# A minibinder against the HTH binding domain-like protein of Bastillevirinae

The surface this binder covers is made of a loop, two short helical stretches and a few residues near the start of the target's chain. It mixes aromatic rings, methionines and prolines with charged side chains. The target is an HTH binding domain-like protein from Bastillevirinae, possibly a single domain of it, and the binder is a helical protein of 70 residues.

Target sequence: MKTVPKRLKKYRMDSGYTIYSLADRLKVNFSTVSYWENGIKFPRPNKMMELEEIFGVSYRELFSDLSKEEVREIELRKNK

Starting binder: SEEREAFLKFYFEFYDYYLKYVRKNGGKPDEKVDRAFEKMYELFEKSFSGLSLEELIEYFKEFIKFVKKQ

The two are predicted to dock like this:
Amino acid sequence: MKTVPKRLKKYRMDSGYTIYSLADRLKVNFSTVSYWENGIKFPRPNKMMELEEIFGVSYRELFSDLSKEEVREIELRKNK
Amino acid sequence: SEEREAFLKFYFEFYDYYLKYVRKNGGKPDEKVDRAFEKMYELFEKSFSGLSLEELIEYFKEFIKFVKKQ
Repeated sequence: MKTVPKRLKKYRMDSGYTIYSLADRLKVNFSTVSYWENGIKFPRPNKMMELEEIFGVSYRELFSDLSKEEVREIELRKNK
Repeated sequence: SEEREAFLKFYFEFYDYYLKYVRKNGGKPDEKVDRAFEKMYELFEKSFSGLSLEELIEYFKEFIKFVKKQ
């Protein structure tokens, strides 16, 4: 079963963070951020609080699924 | 999976209670609350190892009981 990207990915990209720069700010491995964005793992409470502070939205928004339209939009941003 | 989705529902409810507790206590949960959450999170990370939903619910109930006591 495929996981669906979480809205965290959109918020990260909209704010200008790479996976690496967000991971660096949060003092976690880049793989951890990748796991969060793909719904494979969830942050511990302290990291969740940091994410809400960084992006100014609740965890319910950060960890909701991206719509098909949003996934398509994000993929277009990555094409160069 | 249905098990992962059910766990995520309980995780979010658990996190909501955790936030309320932390805010009430100046951002510093006590040792028992912290340990209960760490245990629940460890079980979540091992969800691919076949942990039952009932086991996860028991840890969730212990945390809720502690928060209500405060």

All structures here are computed, as is every verdict on whether a mutation strengthens, weakens or preserves binding; nothing is measured. Mutations are always in the binder. Each mutant is built on, and compared with, the best design so far, called the working design. The starting binder has no reliably predicted position on the target.

## Along the binder's first helix

Problem: Do R4K and F12Y together impair binding to the target?

Solution: No, predicted binding is about the same, and the mutant is set aside. Both helix 1 mutations are conservative: one keeps a positive charge, the other an aromatic ring. Neither design settles into a clear position, so there are no contacts to compare.

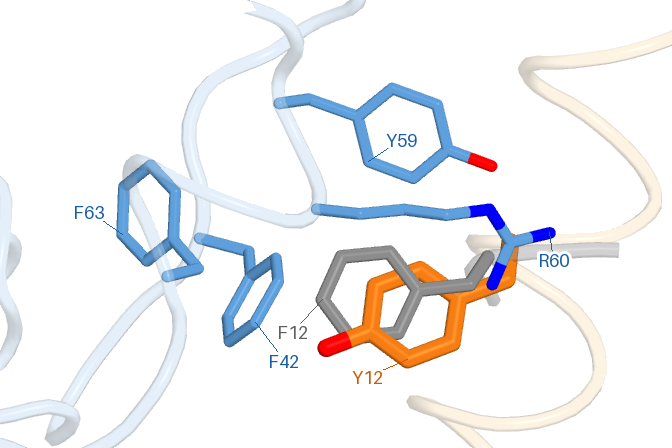
F12Y near target F42, Y59, R60 and F63, with the old side chain gray, the new one orange and target residues blue. The close-ups each come from a single predicted structure, whose polar contacts are dashed; the text counts only contacts that most of the models share.

Problem: Categorise the combination of Y15W, L19E and F37W as affinity-enhancing, affinity-reducing or affinity-neutral.

Solution: Affinity-reducing, by prediction, so it is dropped. It enlarges a ring in each of helices 1 and 2 and replaces a helix 1 leucine with a charge. The binder's placement remains uncertain, and no one mutation can be blamed.

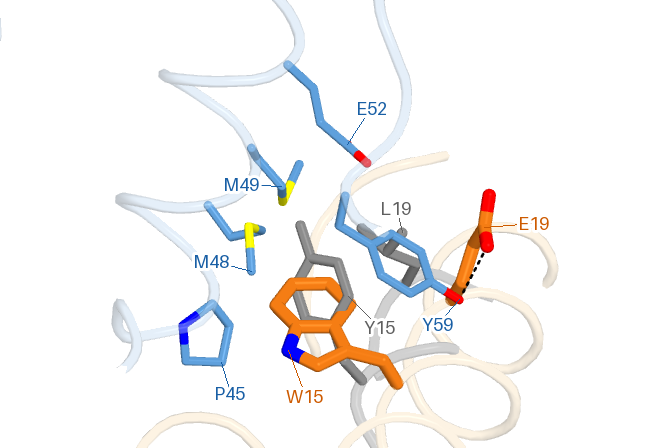
Y15W and L19E near target P45, M48, M49, E52 and Y59.

Problem: Rate F7I as positive, negative or null for affinity.

Solution: Positive, most likely, with a large predicted gain, and this mutant becomes the working design. The binder now has a defined position, yet I7 makes no consistent contact with the target. The effect may be indirect, with the smaller side chain letting helix 1 pack or approach differently.

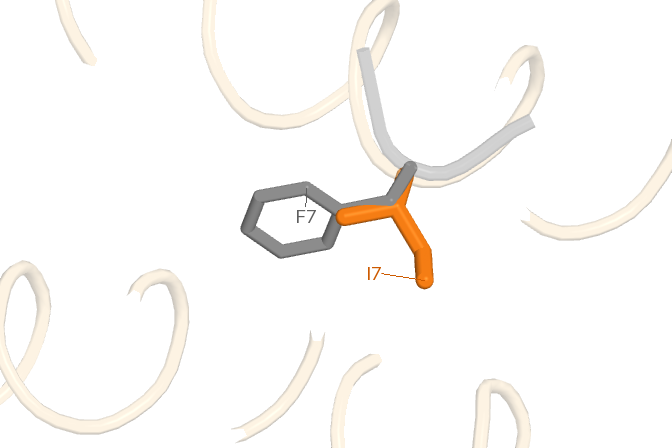
F7I, with no target residue close enough to draw.

Problem: Would a mutant carrying F12Q, Y15W and D16Q bind less well than the working design?

Solution: Yes, it is predicted to bind far less well and is discarded. In the working design, binder F12 rests against target Y59 and F63, and binder D16 hydrogen-bonds to target Y59. Binder Y15 lies among target P45, M48, M49, E52 and Y59, hydrogen-bonding to E52 and the M49 backbone. The mutant has no dependable placement. Polar glutamine may suit the aromatic patch poorly, and tryptophan may crowd its site, but the three effects cannot be separated.

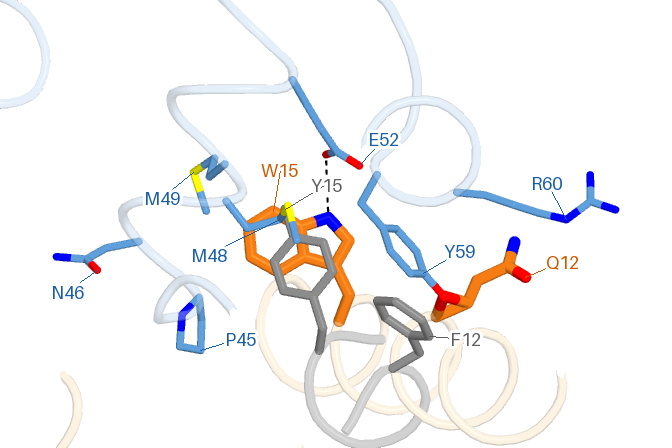
Y15W and F12Q near target P45, N46, M48, M49, E52, Y59 and R60.

Problem: Does pairing Y15M with V22A impair binding?

Solution: No, modelled binding is left about intact, and the working design stays. Binder M15 still touches target P45, M48 and Y59 but loses both of the tyrosine's hydrogen bonds. Binder A22 meets target M49 as valine did. Target Y59 gains contact with binder L19 and a backbone hydrogen bond involving binder F12. These gains may offset the losses, or nonpolar filling may be the main job of position 15.

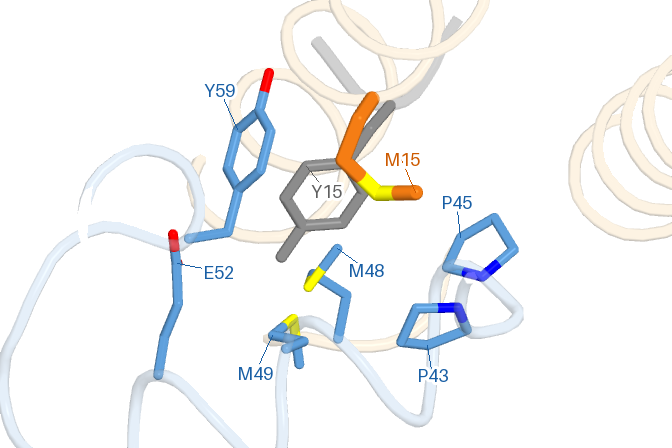
Y15M among target P43, P45, M48, M49, E52 and Y59.

## Helix 1 beside target F42, P45 and Y59

Problem: Is L8Q affinity-enhancing, affinity-reducing or affinity-neutral?

Solution: Affinity-enhancing, by a large computed margin, and Q8 is carried forward. Binder L8 lies against target F42. Glutamine keeps that contact and adds a hydrogen bond to target K6, which leucine's side chain cannot make. In helix 2, binder Y41 now meets target F42, and binder F48 meets target K41. Glutamine probably suits this edge because its carbons can cover a ring while its amide reaches a polar partner.

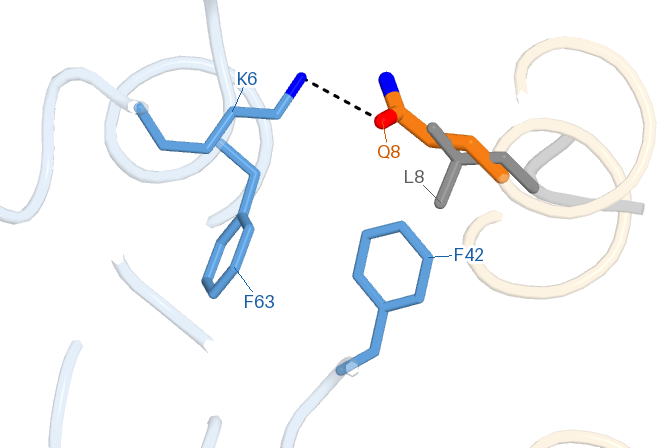
L8Q beside target K6, F42 and F63.

Problem: Is F14M positive, negative or null for affinity?

Solution: Negative, the prediction says, so F14 stays. Both side chains touch target P45, but a flat ring may cover proline better than a flexible methionine does. The mutant also loses the hydrogen bond from binder Q8 to target K6 and the contact of binder F48 with target K41. New contacts, binder F12 with target F42 and binder Y18 with target N46, apparently do not compensate.

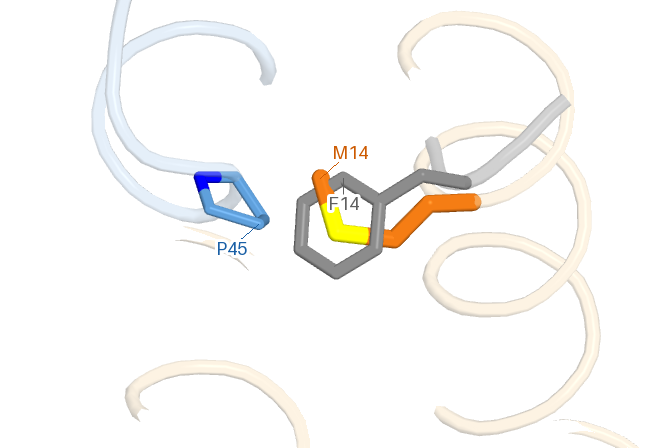
F14M beside target P45.

Problem: Would a mutant with F14M and Y18D bind less well than the working design?

Solution: Yes, far less well in the model, and it is rejected. Binder F14 and Y18 both rest on target P45, with Y18 also covering target M49; the mutant cannot be placed reliably. F14M alone costs less, which points to added harm from Y18D. A short, charged aspartate is probably a poor cover for this nonpolar surface.

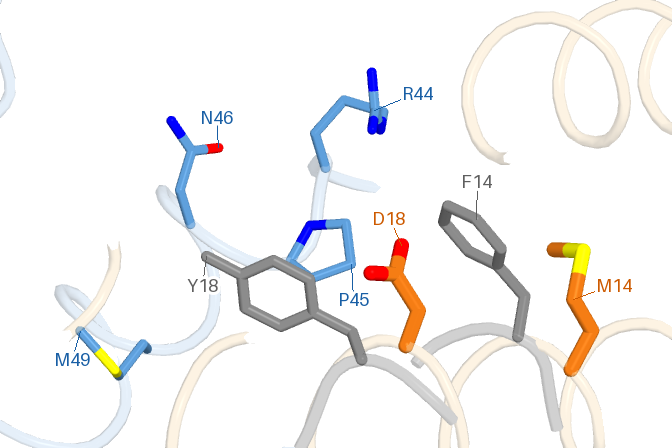
Y18D and F14M near target R44, P45, N46 and M49.

Problem: Do F14L and Y18V together impair binding?

Solution: Yes, predicted binding is greatly impaired, and neither is kept. Binder L14 no longer holds target P45, while binder V18 reaches P45 but not target M49. The binder shifts: its L19 moves from target M49 to Y59, and its Y41 loses a hydrogen bond to the target F42 backbone. It gains contacts too, including a salt bridge from its D34 to target R44. Being hydrophobic seems insufficient here; the breadth of the rings may matter.

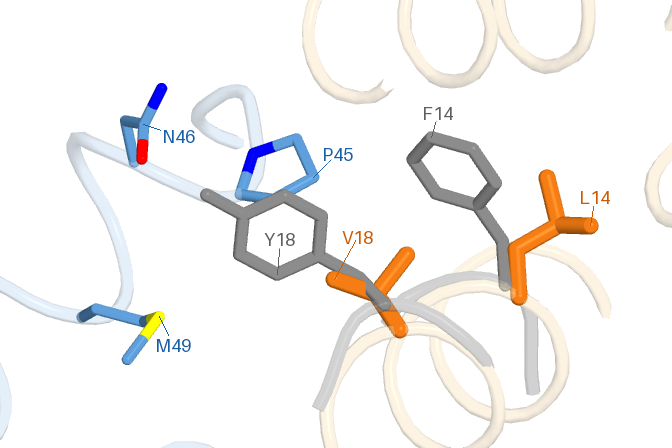
Y18V and F14L near target P45, N46 and M49.

Problem: Categorise F12V as affinity-enhancing, affinity-reducing or affinity-neutral.

Solution: Strongly affinity-reducing, as computed, so F12 remains. The binder's phenylalanine spans target Y59, R60 and F63, and with valine no clear bound arrangement emerges. Valine is probably too short to bridge these residues, and it also favors helices less. This single mutation marks position 12 as sensitive.

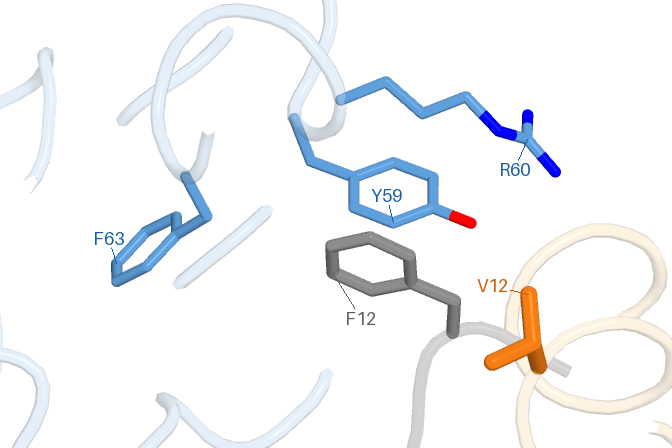
F12V near target Y59, R60 and F63.

Problem: Rate F14Y with D16E as positive, negative or null for affinity.

Solution: Positive, by prediction, and both join the working design. Binder Y14 keeps a ring on target P45. Binder E16 preserves the hydrogen bond to target Y59 and also lies against that residue, though it lacks the salt bridge D16 makes with target R60. Binder Q8 gains a hydrogen bond to the target F63 backbone, while binder Y41 leaves target P45. Glutamate's extra reach may help, but the credit belongs to the pair.

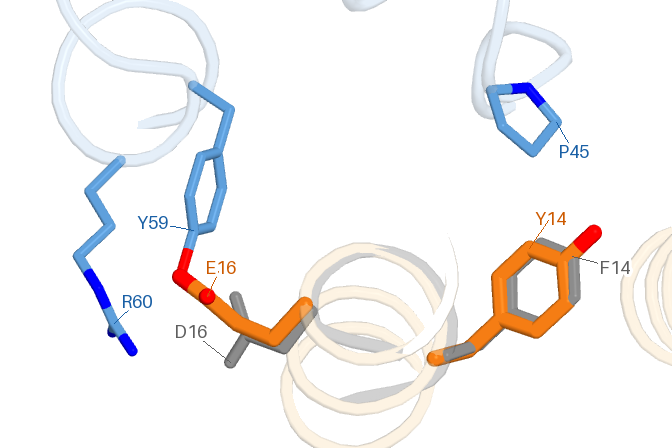
D16E and F14Y near target P45, Y59 and R60.

Problem: Would a mutant with Y15F and Y18N bind less well than the working design?

Solution: Yes, much weaker binding is predicted, and the mutant is dropped. Its placement is uncertain. Binder F15 lacks the hydroxyl for bonding to target E52 and the M49 backbone, and binder N18 offers no ring to target P45 and M49. Since the earlier Y15M mutant tolerates losing those bonds, Y18N is the likelier cause, although it is not tested alone.

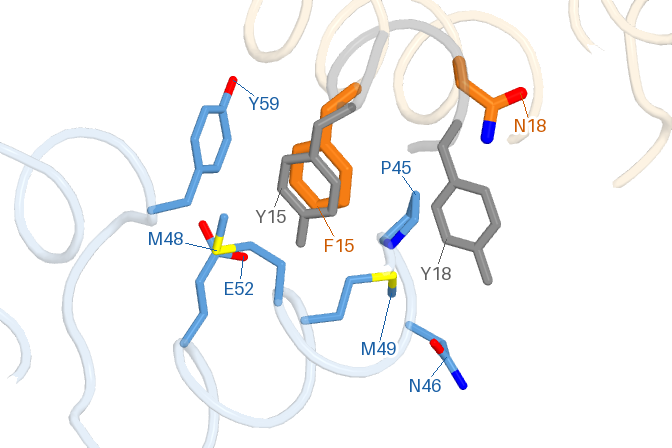
Y15F and Y18N near target P45, N46, M48, M49, E52 and Y59.

## The target loop and the binder's three helices

Problem: Does the combination of Y11S, Y18F and F48Y impair binding?

Solution: Yes, computed binding is severely impaired, and none is retained. In the working design, binder Y11 lies against target F42 and M48 and hydrogen-bonds to the P43 backbone. Binder Y18 covers target P45 and M49, and binder F48, in helix 2, touches target F42. The mutant has no settled position. Shrinking Y11 to serine is the most drastic step, but removing a hydroxyl at 18 or adding one at 48 could contribute.

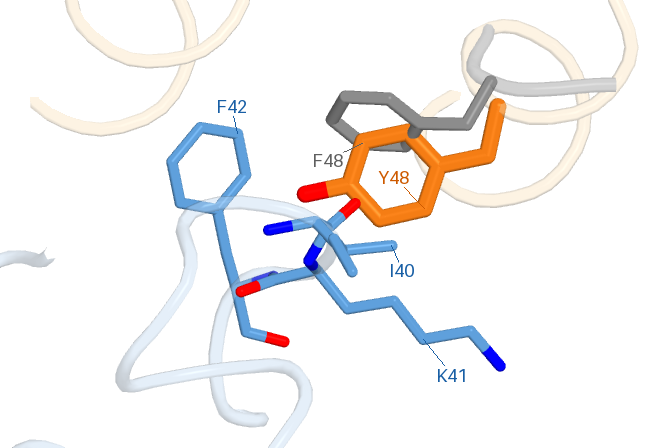
F48Y near target I40, K41 and F42, with the mutant laid onto the earlier design's position.

Problem: Are F48M, S49K and G50T, taken together, affinity-enhancing, affinity-reducing or affinity-neutral?

Solution: Affinity-enhancing, in the model, and all three helix 2 mutations are carried forward. Binder M48 keeps the contact with target F42 and adds target I40, perhaps because its flexible chain can follow the loop. Binder Y18 also gains contact with target N46. Binder positions 49 and 50 make no consistent target contact before or after, though replacing glycine might steady the helix. No mutation can be credited alone.

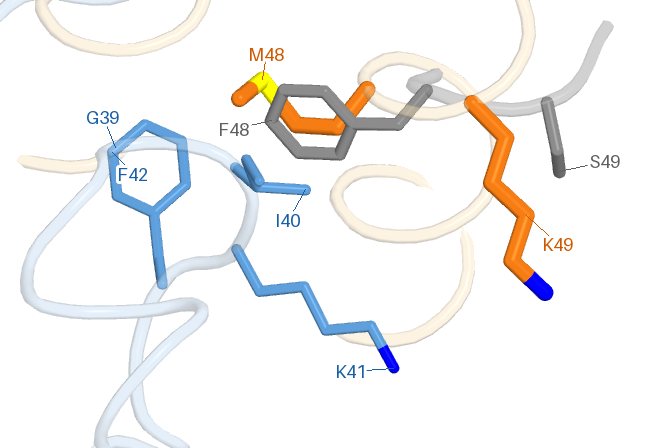
F48M and S49K near target G39, I40, K41 and F42.

Problem: Rate the combination of I7G, V22T and M48V as positive, negative or null for affinity.

Solution: Negative, with a large predicted loss, so it is rejected. Binder positions 7 and 22 lose their faint contacts with target F42 and M49, respectively. Binder V48 only grazes target I40 and no longer reaches F42. Binder Q8 loses its bond to the target F63 backbone and binder Y18 leaves target N46, although binder E45 gains a salt bridge with target K41. Poorer loop coverage and a glycine loosening helix 1 are both plausible causes.

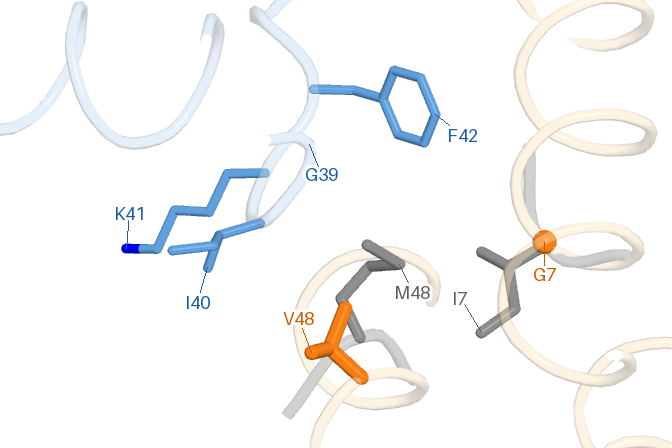
M48V and I7G, with target G39, I40, K41 and F42.

Problem: Would the Y11L mutant bind less well than the working design?

Solution: Yes, it is expected to bind less well, and Y11 stays. Leucine still touches target F42 but loses target M48 and the hydrogen bond to the P43 backbone. Binder Y15 takes up bonding to that backbone and gives up its own bonds to target M49 and E52, while binder F12 and L19 gain contacts with target Y59. Tyrosine's length and hydroxyl appear to hold its neighbors in place as well.

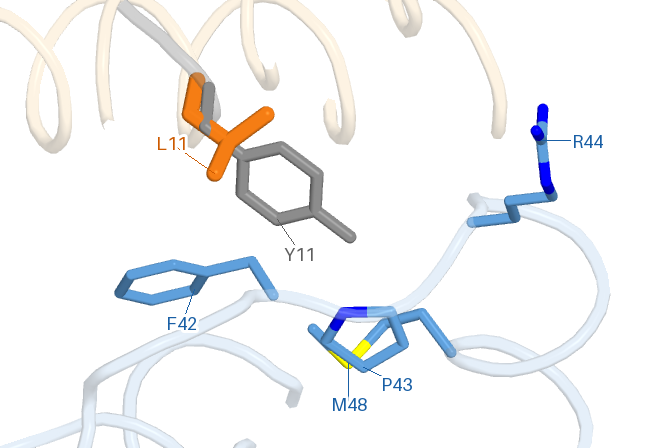
Y11L beside target F42, P43, R44 and M48.

Problem: Does I64V impair binding?

Solution: No, predicted binding is essentially unchanged, and the working design stays. This helix 3 position has no consistent target contact with either side chain, so trimming one carbon probably goes unnoticed at the interface.

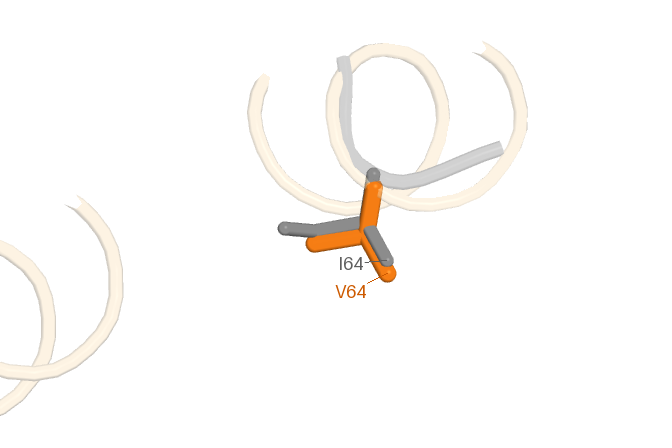
I64V, with no target residue close enough to draw.

## The whole interface

The best design carries F7I, L8Q, F14Y, D16E, F48M, S49K and G50T. It is predicted to bind far better than the starting binder, with a confidently modelled interface.

Final binder: SEEREAIQKFYFEYYEYYLKYVRKNGGKPDEKVDRAFEKMYELFEKSMKTLSLEELIEYFKEFIKFVKKQ

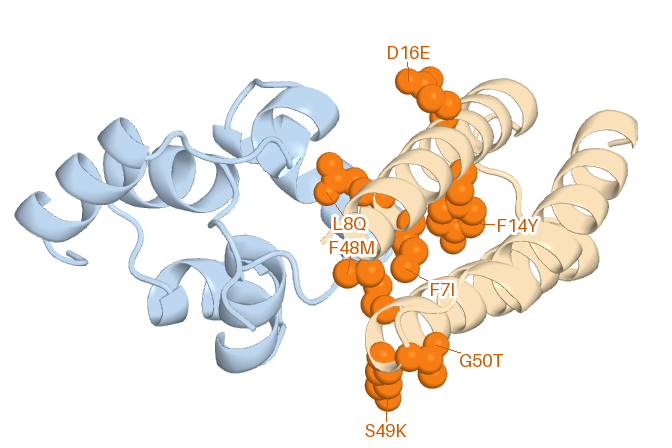
The final complex, with the target pale blue, the binder pale orange and side chains that differ from the start as orange spheres.

The predictions favor an aromatic face on binder helix 1: Y11 against target F42, P43 and M48; F12 across target Y59, R60 and F63; and Y14 and Y18 over target P45, with Y18 extending to M49. Binder Y15 fills the space between target P45 and Y59, where methionine is tolerated alongside V22A.

At the edges they favor polar side chains with reach: binder Q8 for target K6 and the F63 backbone, and binder E16 for target Y59. Helix 2 holds the target loop, with binder M48 on target I40 and F42, binder Y41 along target F42 to R44, and binder E38 paired with target R44. Binder R4 bonds to the target G39 backbone. At binder position 7, isoleucine is preferred to phenylalanine despite minimal contact.

The predictions argue against giving up the rings at binder positions 11, 12 and 14. Small or charged residues at 18, and valine at 48, also look best avoided, though that evidence comes only from combined mutations.